# Fitting a helical minibinder to a Streptomyces DUF6192 family protein

This site on a DUF6192 family protein from Streptomyces poses a problem of mixed chemistry. A long helix exposes aromatic and aliphatic side chains among arginines and acidic residues, so a binder has to cover nonpolar surface while leaving the charged groups with water or suitable partners.

The target sequence: MTRERYDELVKLGRDWVATMSGVQWRLGDAALEIEPMCSYGGANPSGKDELFTVSEAIRMFAEEVGLAYSTVRDYRWASSRWPKGHRRTDVSHTIHKILASIPHEQERFEAVNNPPPNPRGGTPRWTHDSAKRVVGWKVNSPESVQEKVEAIHDLATDDAVAAV

The starting 70-residue minibinder: SSEEMEEIEDLLDTFEDDIEFVKEMVSKELAEKMSRIIKEYRSGEISDEELVERLPDVLEKMLEKLEKLL

Here is the predicted structure of the unmutated complex.
């Protein structure tokens, strides 16, 4: 692996993150605006026993743009948790979505700007696992003895084990 | 692996999270190619060098199409 090929890949990856997150933010922001187009605002007098206009409008938008409902719902939620001024273009939309689970608004905004120290001495940056650690989700690659013990314990207490 | 490959691994995680969007909005063919390259790398079928050689061309094509959506 040459340094030149590595640098090229990293540049393309960073361009991908900035461009993809930009599109994902635009779709989520658009989905937030669509909610007001429902004249009933989700409190339709007949909507609980018929079709909810808010959820139906989001499903119609998803269908028109060619995305799954759950994808548009998640993008809409992420947009609701991240005002434009607090979004970082050098951090993926997925990282923002993970950190969006931080309940306290100021802690959430500060977190995205204060990535954890890189244990290997490089520039501090967010990773999927580091974001999951902050919000208390299970990581993909346990590293500490504590994390490995937790992963082993989770496997040992799995419902599938109980069914055996 | 090196610090450099950890950054690449995080990019691969990002691509996998985005893969359904790419399938639906960008290109099913390119999304499936990207997914296959990532799967082969993580299973050990291709090396770090092979990943770095093969991934840029797919990513460039995906990025070109993605920029039209922006």
């Amino acid at each position: 692996m040459t340094r030149e090929r590595y640098d090229e890949l990293v540049k393309l990856g960073r361009d991908w993150v900035a461009t993809m997150s930009g599109v994902q933010w635009r779709l989520g922001d658009a989905a937030l605006e669509i909610e007001p187009m429902c004249s009933y605002g989700g409190a339709n007098p007949s909507g609980k026993d018929e079709l909810f206009t808010v959820s139906e409008a989001i499903r119609m938008f998803a269908e028109e743009v060619g995305l799954a409902y759950s994808t548009v719902r998640d993008y809409r939620w992420a947009s609701s948790r991240w005002p434009k001024g607090h979004r970082r273009t050098d951090v993926s939309h997925t990282i923002h979505k993970i950190l969006a689970s931080i309940p306290h608004e100021q802690e959430r905004f500060e977190a995205v700007n204060n990535p954890p120290p890189n244990p290997r001495g490089g520039t501090p940056r967010w990773t999927h696992d580091s974001a999951k650690r902050v919000v208390g989700w299970k990581v993909n690659s346990p590293e500490s003895v504590q994390e490995k013990v937790e992963a082993i314990h989770d496997l040992a207490t799995d419902d599938a084990v109980a069914a055996v | 692996s090196s610090e450099e490959m950890e950054e690449i691994e995080d990019l691969l995680d990002t691509f996998e999270d985005d893969i359904e969007f790419v399938k639906e909005m960008v290109s099913k063919e390119l999304a499936e190619k990207m997914s296959r390259i990532i799967k082969e790398y993580r299973s050990g079928e291709i090396s770090d060098e092979e990943l770095v050689e093969r991934l840029p061309d797919v990513l460039e094509k995906m990025l070109e199409k993605l920029e039209k959506l922006l």

The binder lays helices 1 and 3 along the target helix that carries Y6, L9, L12, W16, M20 and V23. All structures and binding effects described here are computed, not measured. Each design makes one or more replacements in the baseline, the best binder so far, and is compared with it.

## 1. D10->Y/D18->L/F21->W

With D10->Y/D18->L/F21->W, the binder is predicted to bind much more weakly. In the baseline, its D10 forms a salt bridge with target R125, its D18 hydrogen-bonds to target W16 and Q24, and its F21 nestles among target M20, V23, L27, L67 and Y75. The variant cannot be placed reliably, so its contacts are unknown. Lost hydrogen bonds and crowding by tryptophan are both possible causes.

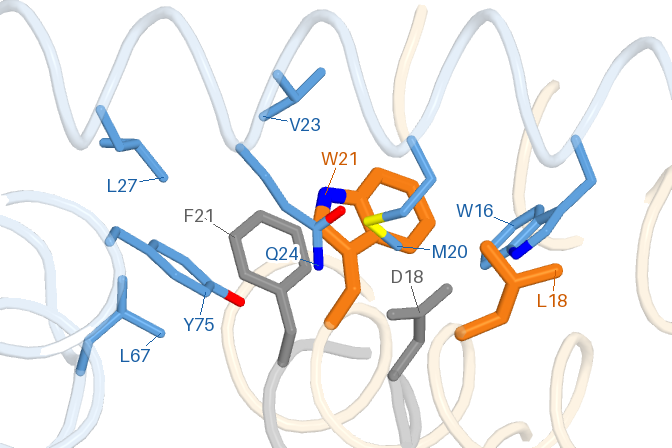
F21->W and D18->L, overlaid on the baseline pose near target W16, M20, Q24 and Y75, with old side chains gray, new ones orange and target residues blue. Each close-up shows one of several predicted models, with close polar atoms joined by dashes; some don't hold up in repeat predictions, and the text doesn't count them.

## 2. L11->D/L59->A/L66->V

L11->D/L59->A/L66->V comes out behind in the prediction. Binder A59 still meets target L12 and W16, but the shorter V66 loses target W16 and T19 while keeping M20 and V23. Binder D11 puts a carboxylate against target G13, where leucine lay. Thinner nonpolar coverage or a partly buried charge could each account for the loss.

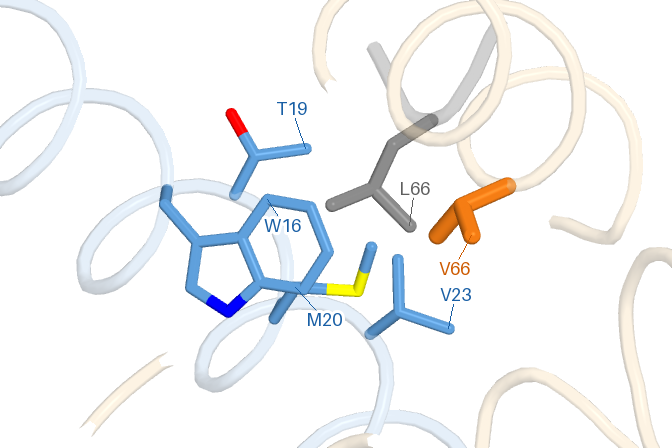
L66->V beside target W16, T19, M20 and V23.

## 3. L55->S/L63->E/L70->K

The combination L55->S/L63->E/L70->K is predicted to be neutral. Binder S55 only grazes target L9, and binder E63 trades leucine's contacts with target D15, W16 and T19 for a hydrogen bond to T19. The binder's last residue leaves target G22, V23 and R26 for T19. These leucines appear replaceable, although opposing effects could cancel.

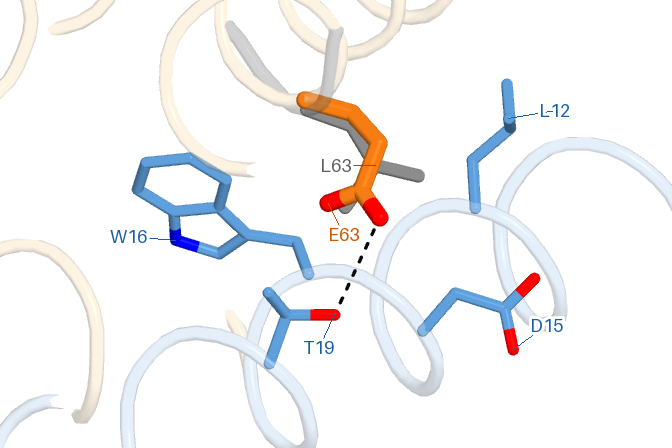
L63->E with target L12, D15, W16 and T19.

## 4. F15->S

F15->S leaves predicted binding about unchanged. The binder's phenylalanine rests against target W16, whereas serine finds no lasting partner. Small rearrangements, including a new hydrogen bond from binder D18 to target T94, may compensate for the missing ring.

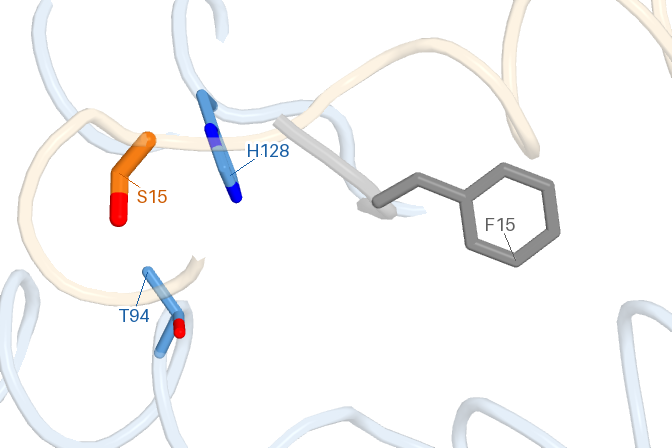
F15->S, with the old binder overlaid on the new pose and target T94 and H128 drawn.

## 5. D10->E/L59->G/L66->H

D10->E/L59->G/L66->H is computed to be strongly unfavorable. Binder E10 stays near target R125 without the salt bridge. Binder G59 loses target L12 and only brushes W16 and T19, while binder H66 retains just target V23. Glycine also tends to destabilize helices, so helix 3 may lose both rigidity and nonpolar coverage.

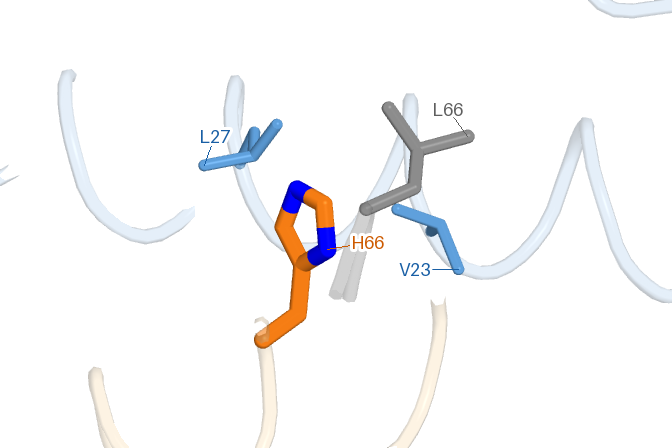
L66->H near target V23 and L27, with the old binder overlaid on the new pose.

## 6. D10->M

On its own, D10->M is predicted to be neutral. Methionine lies against target R125, giving up the salt bridge and the contact with target T127. The ion pair therefore seems dispensable, which points toward the other replacements as the trouble in designs 1 and 5.

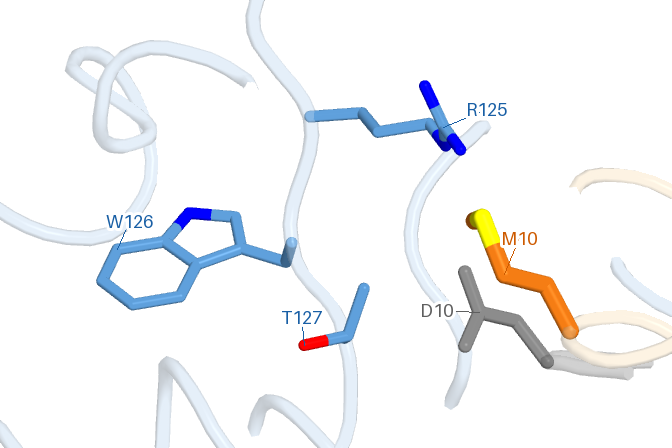
D10->M beside target R125, W126 and T127.

## 7. M62->W

M62->W makes the binder less likely to bind, by the model. Both side chains contact target W16, but with the larger ring present, binder D18 loses its hydrogen bond to that residue and binder L66 loses target V23. The bulk may disturb neighboring contacts more than new hydrogen bonds elsewhere can repay.

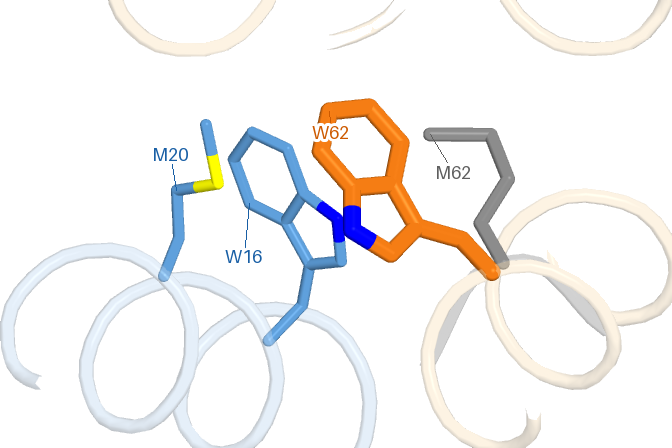
M62->W next to target W16 and M20.

## 8. L63->K

The L63->K design is predicted to bind more tightly and becomes the baseline. Leucine touches target D15, W16 and T19, whereas lysine forms a salt bridge with D15. A positive charge plausibly suits this acidic border of the nonpolar strip. New contacts from binder L11 to target W16 and binder T14 to target V17 may also contribute.

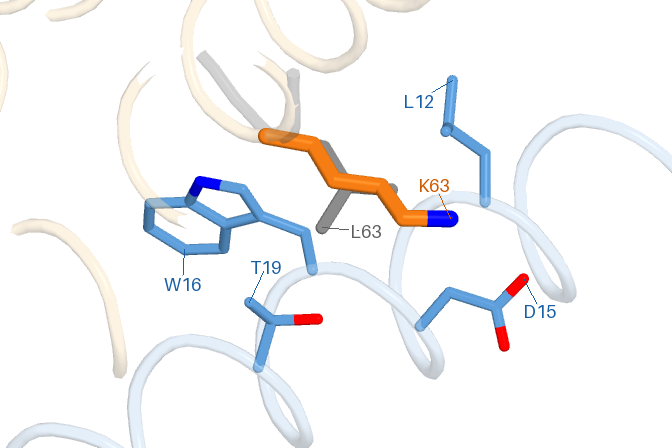
L63->K with target L12, D15, W16 and T19.

## 9. E4->Y/V22->I/M62->Q

E4->Y/V22->I/M62->Q comes out ahead in the prediction, and all three replacements join K63 in the baseline. Binder Y4 exchanges a salt bridge with target R3 for a hydrogen bond and lies against R3 and Y6. Binder I22, larger than valine by a carbon, reaches target M20 as well as W16. Binder Q62 keeps the contact with target W16 and adds a hydrogen bond to it.

Each change is chemically reasonable, but none can be credited separately. The gain comes even though binder K63 loses its salt bridge to target D15.

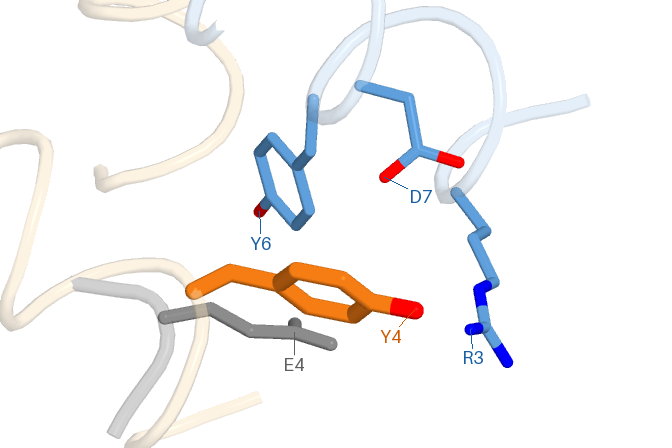
E4->Y beside target R3, Y6 and D7.

## 10. E24->D

Shortening the binder's acid with E24->D is computed to be neutral. Aspartate touches target L67 as glutamate does, suggesting that side-chain length matters little here.

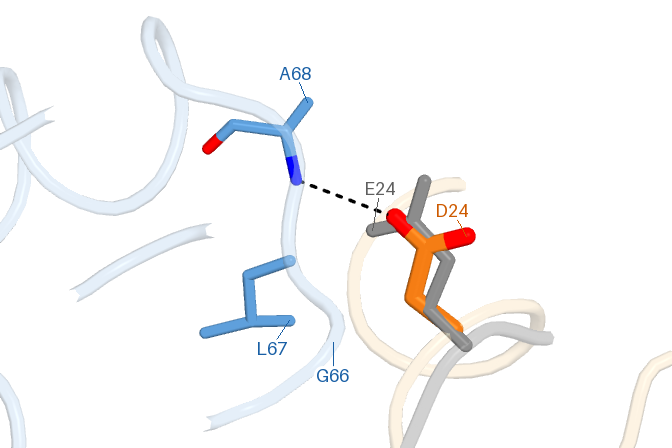
E24->D near target G66, L67 and A68.

## 11. E7->Q/D18->E/K63->N

E7->Q/D18->E/K63->N is predicted to be deleterious. Binder Q7 offers target R14 a hydrogen bond in place of a salt bridge, and binder N63 keeps target W16 but loses D15 and T19. Binder E18 adds a hydrogen bond to target Y75 while retaining those to Q24 and T94. The lost charges may be responsible, though the longer acid could also fit poorly despite its added bond.

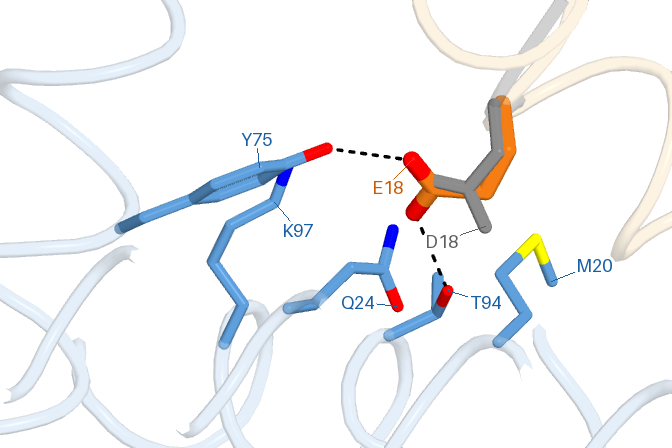
D18->E among target M20, Q24, Y75, T94 and K97.

## 12. E60->W

E60->W comes out level with the baseline in the prediction. Glutamate rests against target L12, which the tryptophan scarcely reaches. A large nonpolar ring presumably earns little when it buries so little of the target.

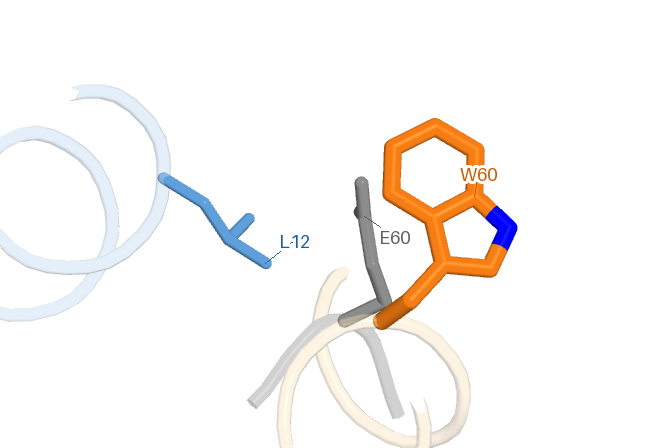
E60->W beside target L12.

## 13. I22->E

With I22->E, the binder is predicted to bind more weakly. Glutamate leaves target W16, hydrogen-bonds to target Q24, Y75 and T94, and pairs with target K97. The binder also settles into a different position, and its E7 loses the salt bridge to target R14. The new polar contacts apparently do not repay these losses and the cost of stripping water from a carboxylate.

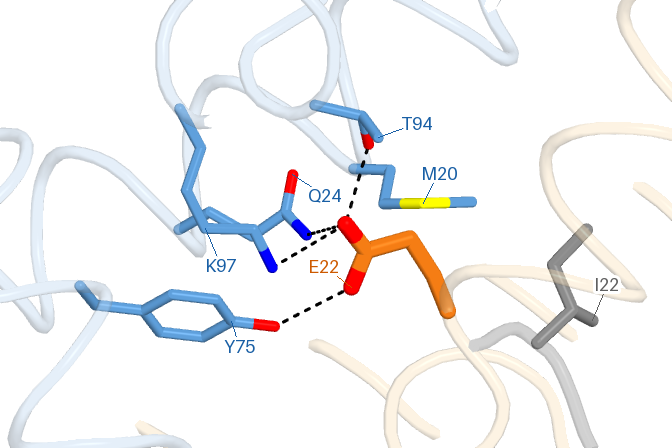
I22->E among target M20, Q24, Y75, T94 and K97, with the old binder overlaid on the new pose.

## 14. E24->F

By the model, E24->F leaves the binder about as likely to bind. Glutamate contacts target L67, while the ring only skims target G66 and L67. Together with design 10, this suggests a tolerant position at the edge of the interface.

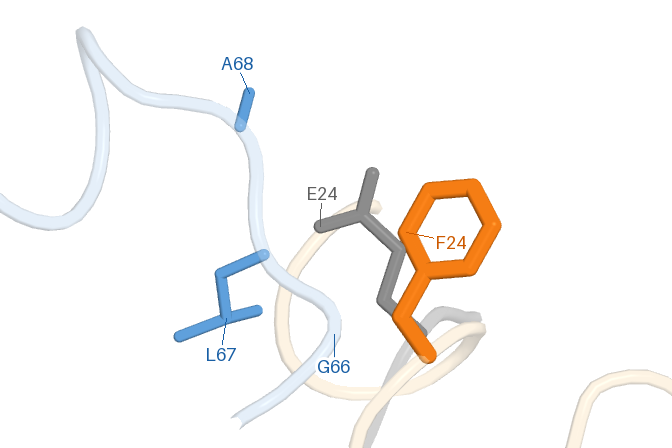
E24->F near target G66, L67 and A68.

## 15. T14->L/V52->W/K63->V

T14->L/V52->W/K63->V is predicted to be neutral overall. Binder position 14 switches from target W16 and H128 to V17 and S92. Binder W52 loses target Y6 but gains M1 and a hydrogen bond to the R5 backbone. Binder V63 retains only target W16. Gains elsewhere may offset the removal of lysine, but the effects cannot be separated.

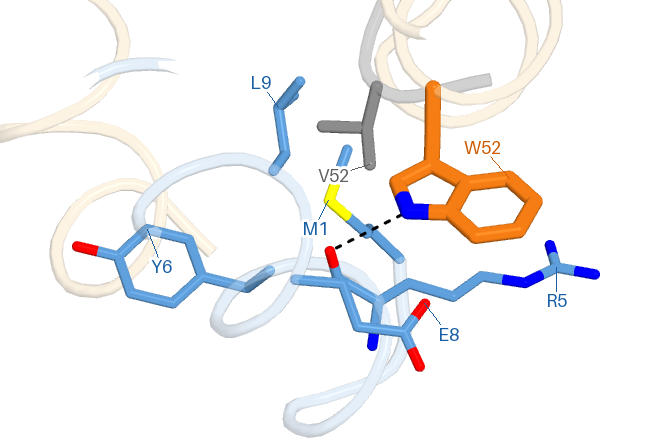
V52->W with target M1, R5, Y6, E8 and L9.

## 16. E24->L/L59->Y/L66->Y

E24->L/L59->Y/L66->Y falls far behind in the prediction. Binder L24 adds target G66, binder Y59 keeps target L12 and W16, and binder Y66 adds target W16 to T19 and M20. These contacts do not explain so large a drop. Since position 24 tolerates other replacements, suspicion falls on the tyrosines, whose bulk or hydroxyl groups may suit this nonpolar surface poorly.

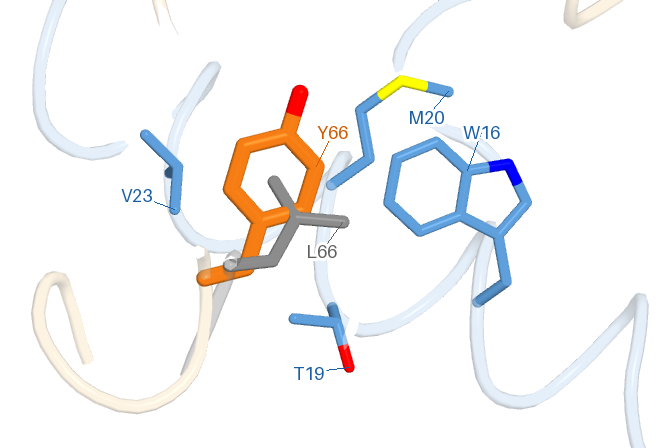
L66->Y beside target W16, T19, M20 and V23.

## 17. D10->N/L55->F/L66->F

The prediction for D10->N/L55->F/L66->F is neutral. Binder N10 preserves the hydrogen bond to the backbone of target H128, which needs no charge. Binder F55 still covers target L9, and binder F66 adds target V23 to T19 and M20. An aromatic ring can evidently fit at position 66, which points toward Y59 or the Y66 hydroxyl in design 16.

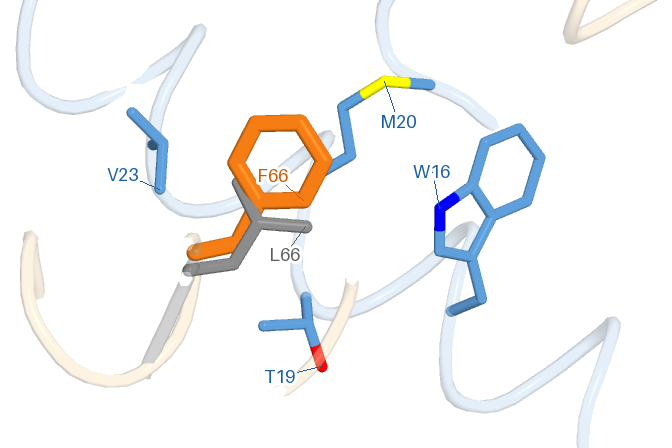
L66->F beside target W16, T19, M20 and V23.

## 18. L55->P

L55->P is predicted to be strongly deleterious. Proline loses leucine's contact with target L9, yet serine nearly loses it too in the neutral design 3. The likelier cause is the backbone: proline lacks the amide hydrogen that a helix needs and may distort helix 3.

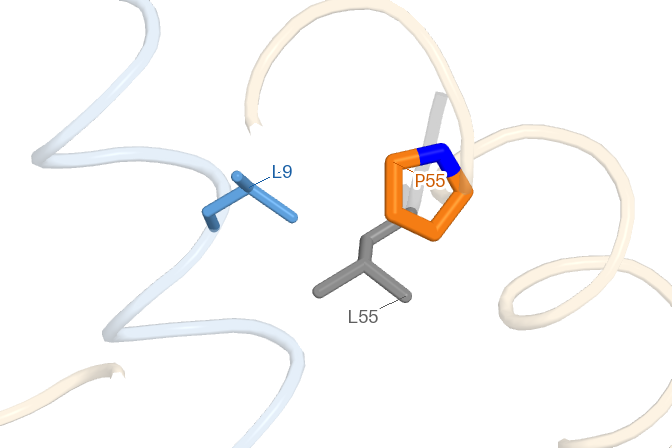
L55->P near target L9.

## The final design

The best binder is design 9, which carries E4->Y/V22->I/M62->Q/L63->K relative to the start. It is predicted to bind much more tightly than the starting binder, and its interface is modelled with confidence.

Its sequence: SSEYMEEIEDLLDTFEDDIEFIKEMVSKELAEKMSRIIKEYRSGEISDEELVERLPDVLEKQKEKLEKLL

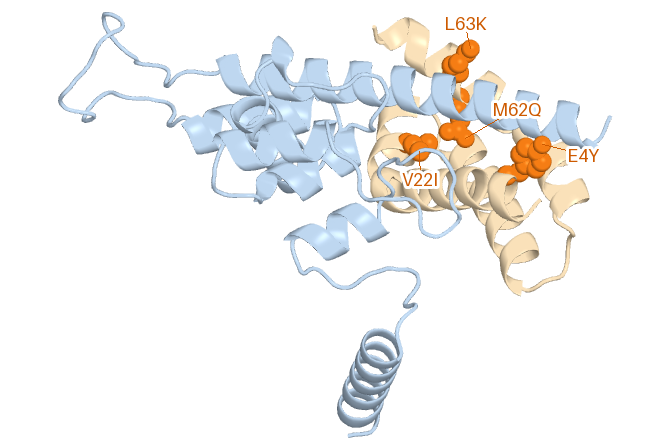
The whole final complex, with the target pale blue, the binder pale orange and the side chains that differ from the start as orange spheres.

## What this target wants from a binder

The predictions favor a nonpolar center of moderate-sized side chains. Binder L11, I22 and L59 gather around target W16, L66 covers target T19 and M20, and F21 fills the hollow by target L27, L67 and Y75. Leucine is the safest choice at binder position 59, where every alternative falls behind, though always alongside other replacements that include one at position 66.

Around this center, the predictions favor polar partners: binder K63 near target D15, the only gain isolated to one replacement, and binder Y4 and Q62 hydrogen-bonding to target R3 and W16, supported as a group with I22. Keeping binder E7 by target R14 and binder D18 by target Q24 and T94 also seems prudent. Binder positions 10, 15, 24 and 60 each accept a very different side chain with little predicted effect.

The predictions disfavor proline at binder position 55, an acid at 22 and tryptophan at 62. Added bulk or extra hydrogen bonds are no guarantee of a predicted gain, particularly when they disturb the fit around target W16.